Side-chain edits in a minibinder against an McjB C-terminal domain

The target is the C-terminal domain-containing protein of the microcin J25-processing McjB type, from Sphingomonadaceae: MEQPGQSVHARVRDILEVLTLLVTARIIVRRTGVRGVADEVRRVRAANPRPPAEDLDLLVQRFHASRSMIPLAAKCLPDTLAFVRYVARRGHFPHVVFGVVPMPFAAHCWSQSGDRILNDAVGHTRAFAPILVL

The starting design is a 66-residue minibinder: MTAEELFAIFKEYLRTGDEDLREQLKEAALSGEPEMNMIAYQVIKMAKEEGLDKELLDFFHQFLNF

The two are predicted to dock like this:
């Protein structure tokens, strides 16, 4: 559903940006795995961010709205990288967290700012014990 | 099997790329047995102490699809 006052071109541009970020994140993950994600996170932080002009909560909502229009199956590692790159371009630098649970053994990746989980692909991210924070 | 033995297998896998070792590690990680899950936690701790946590997460990424 289109938001009041928003042009179709503005919405399409945001969807295309998120699609590009998702595709490039999937390529990074496929070629270089977790190490490549760590390198990319360091790179975007070092690229001299501009001061944030937009609220992080708004950016989370915009990313989610655009992501929901894209028919790619969710995978937590590339989706998290795409989100982190999206907000880094707008001056926000959340952490990337990897966590595990026993019984059955599972792993999950997400972004977090302070206590706030910014994306939660599995719906129970807080059950995972963090083992690596980028 | 002990956590020390499993971690030694992991390090040998990193060194050699041996497919038999890979399958042993995968079977251990996916066993679902409570004893083996506790051993896996100990292996993760050992990997972090030796700076191999990214390598271990890369290994998990191959078959946990996260």
């Amino acid at each position: 559903m289109e938001q009041p006052g928003q042009s179709v071109h503005a919405r399409v541009r945001d969807i295309l940006e998120v699609l590009t970020l998702l595709v490039t994140a999937r390529i990074i993950v496929r070629r270089t795995g977790v190490r490549g994600v760590a390198d990319e996170v360091r790179r975007v932080r070092a690229a001299n961010p501009r001061p944030p002009a937009e609220d992080l909560d708004l950016l989370v909502q915009r990313f989610h709205a655009s992501r929901s229009m894209i028919p790619l199956a969710a995978k937590c590692l590339p989706d998290t990288l795409a989100f982190v790159r999206y907000v880094a371009r707008r001056g926000h630098f959340p952490h990337v967290v990897f966590g595990v649970v026993p019984m059955p053994f599972a792993a999950h990746c997400w972004s977090q700012s302070g206590d706030r989980i910014l994306n939660d692909a599995v719906g129970h991210t807080r059950a995972f014990a963090p083992i690596l924070v980028l | 099997m002990t956590a020390e033995e499993l971690f030694a297998i992991f390090k040998e896998y990193l060194r050699t790329g041996d497919e038999d070792l890979r399958e042993q590690l995968k079977e251990a990680a996916l066993s679902g047995e409570p004893e083996m899950n506790m051993i896996a936690y100990q292996v993760i701790k050992m990997a972090k102490e030796e700076g191999l946590d990214k390598e271990l997460l890369d290994f998990f990424h191959q078959f946990l699809n996260f």

The site is largely hydrophobic. The binder's third helix lies along the target's Val100 to Phe105 stretch and reaches its Ile131. The fourth helix and the tail cover target Val34, Cys76, Leu77, Phe98 and Leu132, with target Arg35 and Arg42 forming a positive rim. Nothing here is measured: structures and binding effects alike are computational predictions. Each trial edits the best design so far and is compared with it.

The first trial puts aspartate in place of Asn37, and the predicted interaction with the target is preserved. This third-helix asparagine only grazes target Pro102, Met103 and Phe105, whereas the aspartate rests on Phe105 and hydrogen-bonds to its backbone. The cost of partly burying a charge may cancel the closer contact. The edit is not kept.

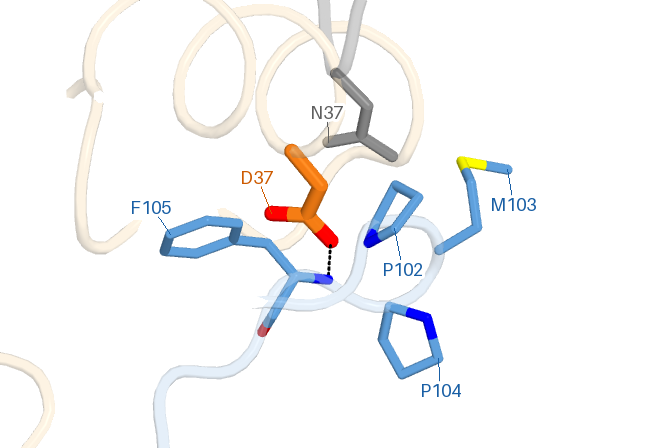
Aspartate in place of Asn37 near target Pro102 to Phe105, with the old side chain gray, the new one orange and target residues blue. Throughout, dashed lines are the polar contacts of just the one model drawn; a bond that most other predictions lack is treated as absent in the text.

Proline in place of Leu64 probably leaves the binder holding the target less tightly. The leucine sits in the tail against target Phe105 and Ala106, and the variant cannot be placed reliably. Proline offers less side chain and restricts the backbone, either of which could unseat the tail. Leu64 stays.

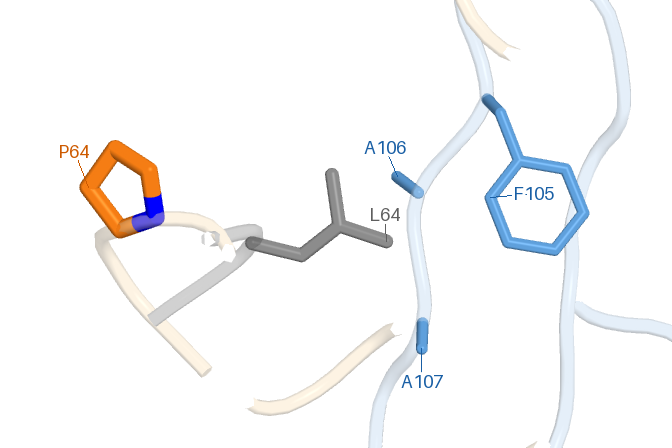
Proline in place of Leu64, beside target Phe105, Ala106 and Ala107.

With tryptophan in place of Leu57 and threonine in place of Phe60, the complex is predicted to be looser than with the starting design. Both positions are on the fourth helix, where Leu57 fits among target Val34, Phe98, Ile131 and Leu132, and Phe60 meets target Phe105. There is no dependable structure for the variant. Tryptophan may crowd its pocket and threonine may leave a gap, but the effects cannot be separated, and both edits are dropped.

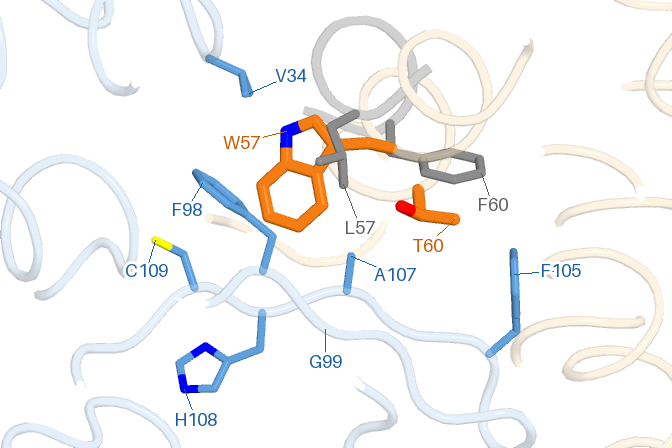
Tryptophan in place of Leu57 and threonine in place of Phe60, near target Val34, Phe98 and Phe105.

With arginine in place of Lys48 and lysine in place of Phe60, affinity is estimated to be lower. Lys48, on the third helix, hydrogen-bonds to the backbone of target Ile131, and where the new side chains settle is uncertain. A charge replacing the ring next to target Phe105 is a plausible cause, though the arginine may contribute. Neither is retained.

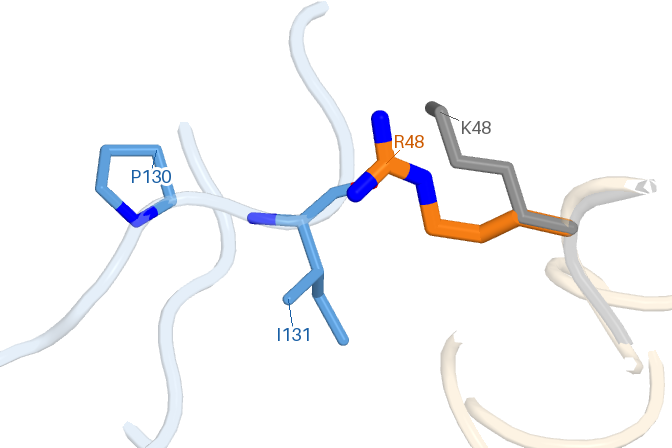
Arginine in place of Lys48 near target Pro130 and Ile131, with the variant laid onto the earlier design's pose.

Alanine in place of Pro34 leaves predicted affinity as it is. The proline, in the third helix, leans on target Met103, which alanine hardly reaches. That contact seems to be worth little, and the starting design remains the best so far.

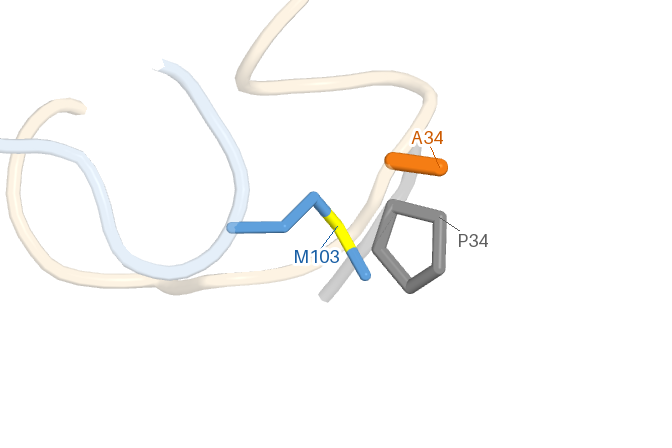
Alanine in place of Pro34, beside target Met103.

With isoleucine in place of Phe66, predicted binding deteriorates. The binder's last residue sets its ring among target Cys76, Leu77, Phe98 and Ala107, and the variant finds no convincing fit. Isoleucine is hydrophobic too, so the pocket probably depends on the reach or flat shape of the ring. Phe66 stays.

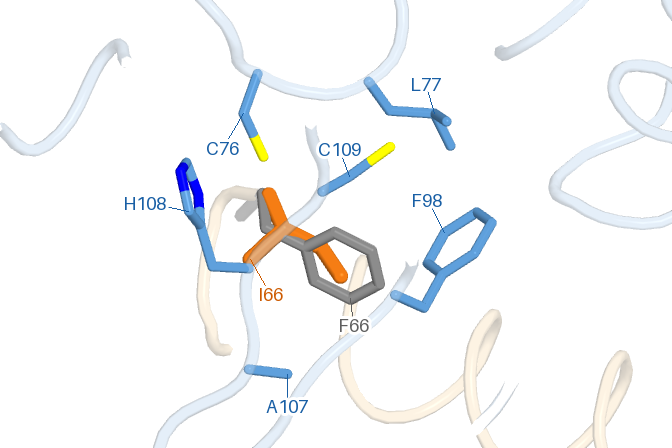
Isoleucine in place of Phe66, among target Cys76, Leu77, Phe98 and Ala107.

In the variant with tyrosine in place of Leu57 and leucine in place of Phe66, the computed interaction is weakened. Both original residues touch target Phe98, and the new arrangement is too uncertain to read. Tyrosine brings bulk and a hydroxyl to a nonpolar spot, while leucine may underfill the ring's pocket. Either could be responsible, and both are discarded.

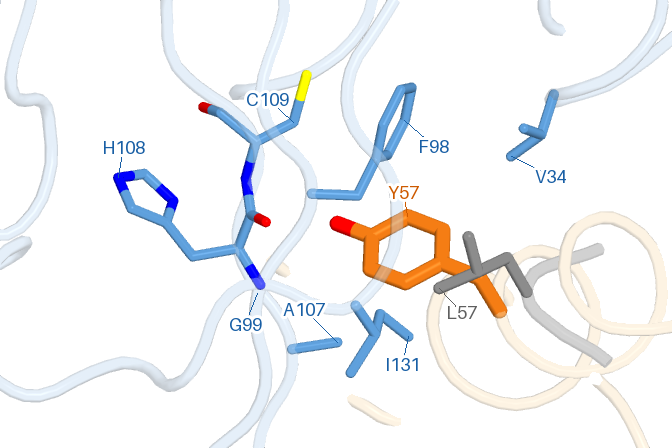
Tyrosine in place of Leu57, near target Val34, Phe98 and Ile131.

Methionine in place of Leu64 is expected to leave the binder holding the target about as tightly. It touches target Phe105 and Ala106 just as leucine does. Set beside the proline result, this suggests that the position accepts a fairly long hydrophobic side chain that leaves the backbone free. With no clear gain, leucine remains.

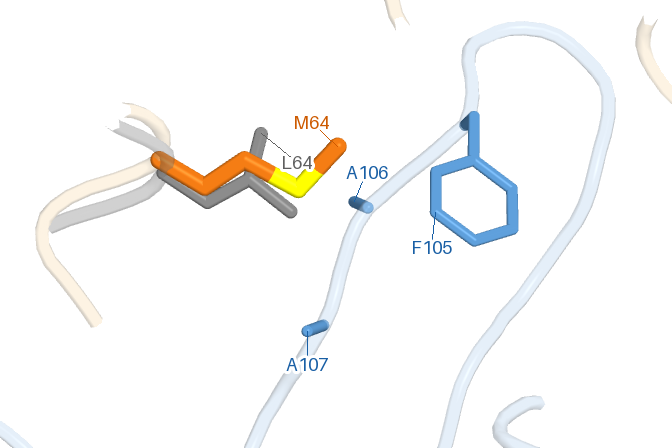
Methionine in place of Leu64, beside target Phe105, Ala106 and Ala107.

With alanine in place of Asp53, the modelled complex binds more tightly. The aspartate, on the fourth helix, only brushes target Ile131 and Leu132, while alanine settles against Leu132. Binder Phe66 also gains target Val34, and binder Asp58 loses target Gly33. A methyl group likely suits this nonpolar patch better than a carboxylate that needs water around it. The edit is carried forward.

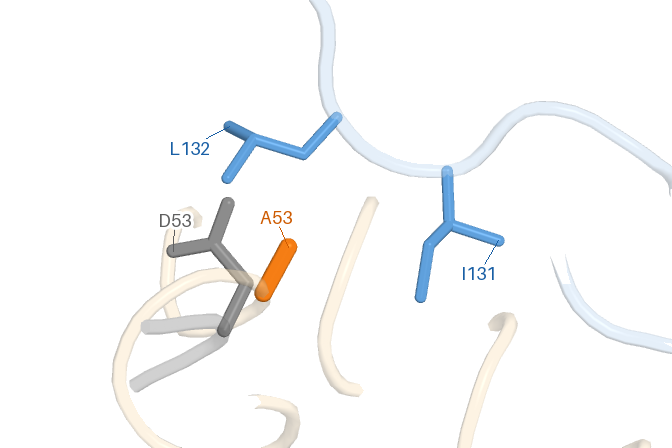
Alanine in place of Asp53, beside target Ile131 and Leu132.

With phenylalanine in place of Asn37 and arginine in place of Tyr41, estimated affinity falls below that of the best design so far. In that design, Asn37 hydrogen-bonds to the backbone of target Pro102 and touches Met103, while Tyr41, a helical turn away, covers target Val100 and Pro102. The variant has no trustworthy placement. Losing either the hydrogen bond or the tyrosine ring could explain the result, and the pair is dropped.

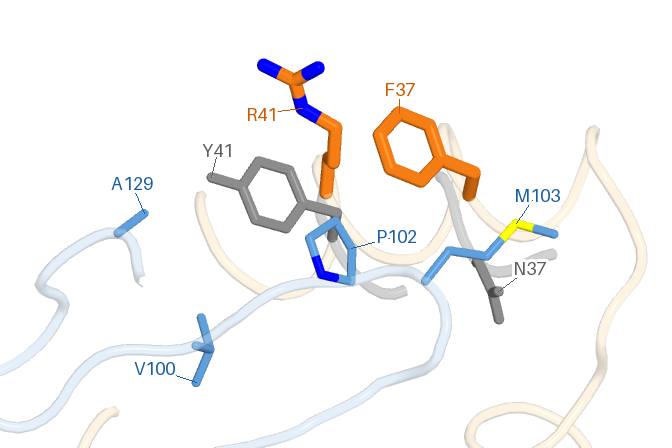
Phenylalanine in place of Asn37 and arginine in place of Tyr41, near target Val100, Pro102, Met103 and Ala129.

Lysine in place of Ala40 greatly improves predicted affinity. In the best design so far, this third-helix alanine no longer makes consistent contact with the target, whereas lysine reaches target Phe105. Its methylene chain can lie along a ring, and its charge might interact with the ring's face. Binder Asn37 and Tyr41 also gain contact with Phe105, though binder Ile44 loses it and the recent gains at Ala53 and Phe66 lapse. Lys40 is kept.

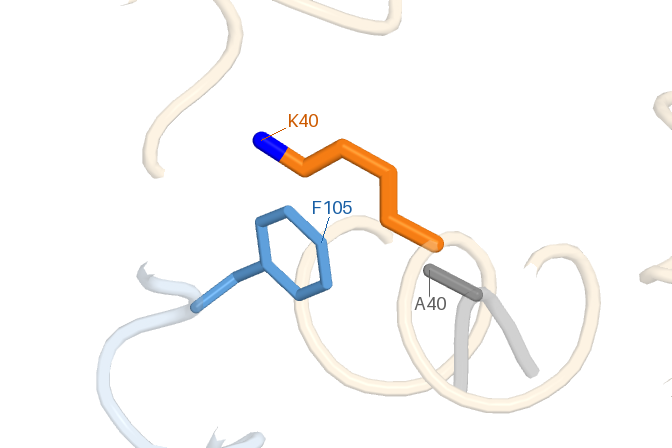
Lysine in place of Ala40, beside target Phe105.

With leucine in place of the new Lys40, binding is predicted to deteriorate. Leucine still touches target Phe105, so contact alone is apparently insufficient. Binder Tyr41 comes off that ring and Ile44 returns to it. Lysine's advantage may lie in its charge, its length or the way its neighbors arrange themselves, and it stays.

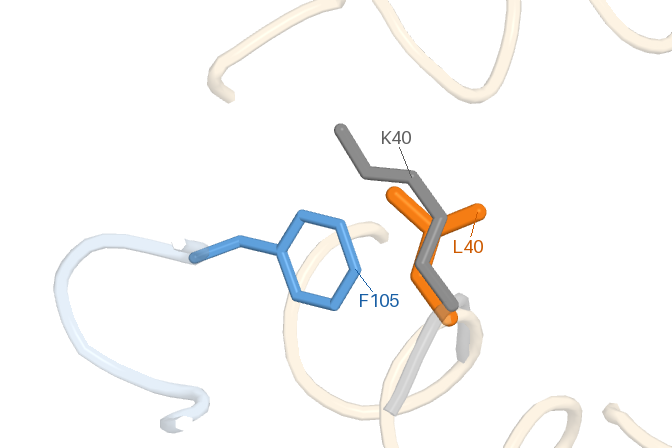
Leucine in place of Lys40, beside target Phe105.

In the variant with glutamine in place of Glu55, the modelled interaction is essentially preserved. This fourth-helix glutamate forms a salt bridge with target Arg35 in the starting design, but by now only skims it. Glutamine has no lasting partner, and there was presumably little to lose. The edit is not adopted.

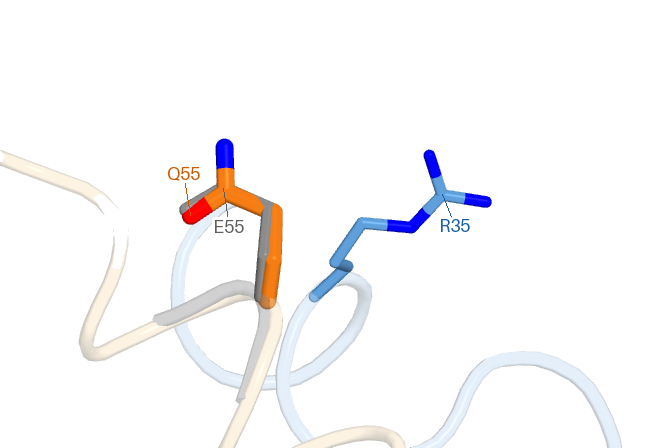
Glutamine in place of Glu55, near target Arg35.

Isoleucine in place of Lys54 is predicted to leave the binder attached less tightly. The lysine, on the fourth helix, touches target Leu132 but sits near the like charge of target Arg42. Isoleucine removes that repulsion and contacts target Arg35 and Leu132, yet binder Asp58 loses its hydrogen bond to the Arg35 backbone. Branching close to the backbone may fit awkwardly here. The edit is set aside.

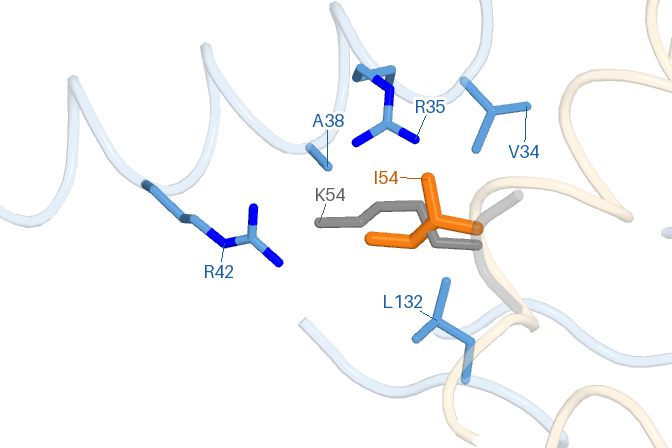
Isoleucine in place of Lys54, among target Val34, Arg35, Ala38, Arg42 and Leu132.

With leucine in place of Lys54 and aspartate in place of Glu55, the computed complex binds more tightly. Leucine removes the charge near target Arg42 and nestles against target Val34, Ala38 and Leu132, while aspartate forms a salt bridge with target Arg35. Binder Leu57 and Asp58 give up some packing. Leucine branches farther out than isoleucine and may fit better, but neither edit is tested alone, so the credit belongs to the pair. Both are carried forward.

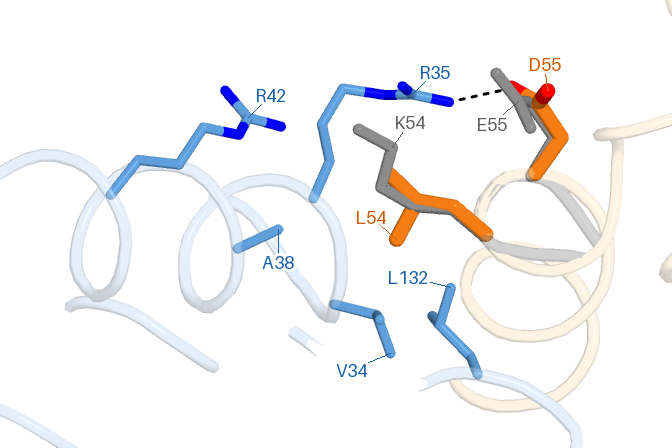
Leucine in place of Lys54 and aspartate in place of Glu55, among target Val34, Arg35, Ala38, Arg42 and Leu132.

With alanine in place of Ile44, affinity is estimated to be higher. The isoleucine, on the third helix, touches target Val100 and Ile131, and alanine keeps only Val100. Around it, however, binder Tyr41 reaches target Ala129, binder Lys48 hydrogen-bonds to the backbone of target Pro130, and binder Ala53 meets target Ile131. The smaller side chain seems to let its neighbors approach that strand. This edit is kept.

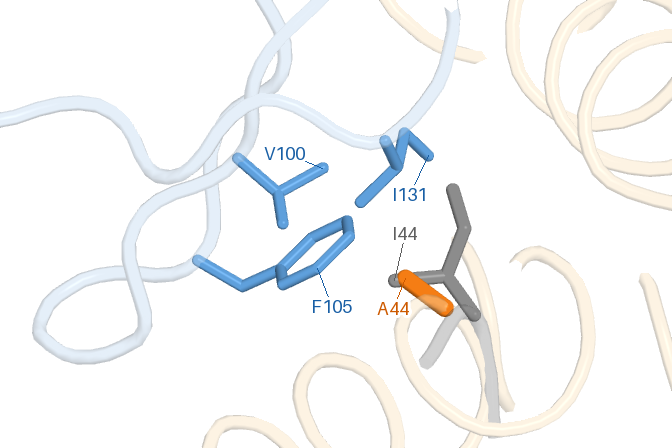
Alanine in place of Ile44, near target Val100, Phe105 and Ile131.

With glycine in place of Phe66, binding is expected to deteriorate. The ring at this stage contacts target Val34, Cys76, Phe98 and Ala107, and glycine holds on to none of them. An empty pocket and a floppier tail are the likely costs, so Phe66 stays.

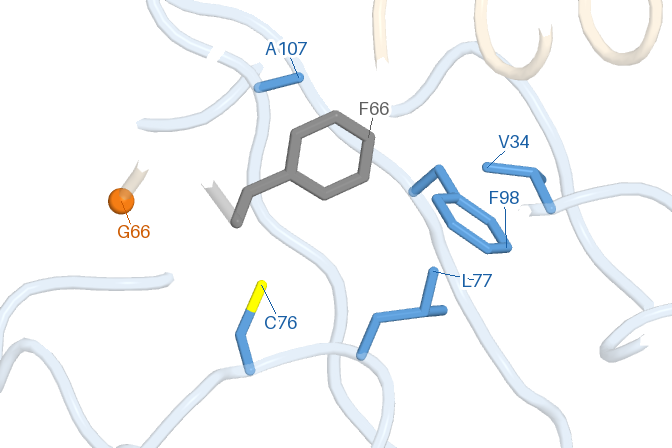
Glycine in place of Phe66, near target Val34, Cys76, Leu77, Phe98 and Ala107.

The best design overall carries Lys40, Ala44, Ala53, Leu54 and Asp55. Its interface is modelled with confidence, and it is predicted to bind far better than the starting design.

Its sequence is: MTAEELFAIFKEYLRTGDEDLREQLKEAALSGEPEMNMIKYQVAKMAKEEGLALDLLDFFHQFLNF

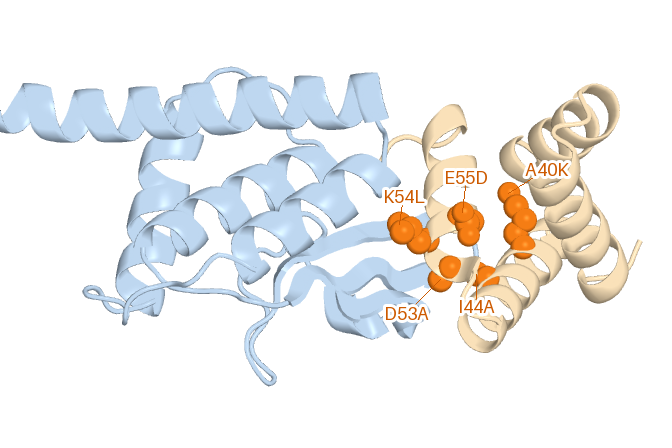
The whole final complex, with the target pale blue, the binder pale orange and the side chains that differ from the start as orange spheres.

For this target, the predictions favor a binder that surrounds target Phe105 and fills the hydrophobic surface around target Phe98. The first job falls to binder Asn37, Lys40, Tyr41, Phe60 and Leu64, with lysine preferred over alanine or leucine at 40, and leucine or methionine acceptable at 64. The second falls to binder Leu57 and the ring of Phe66. Proline at 64 and isoleucine or glycine at 66 are best avoided. Large aromatics at 57 and polar replacements for Tyr41 or Phe60 also look unfavorable, although that evidence comes only from paired edits.

Near the target's Ala129 to Leu132 strand, the predictions favor small nonpolar side chains at binder positions 44 and 53, with Lys48 reaching the target backbone. At the positive rim, they favor leucine at 54 together with aspartate at 55, and disfavor isoleucine at 54 on its own. Beside that pair, binder Asp58 supplies hydrogen bonds to the backbone of target Val34 and Arg35, which appear worth preserving.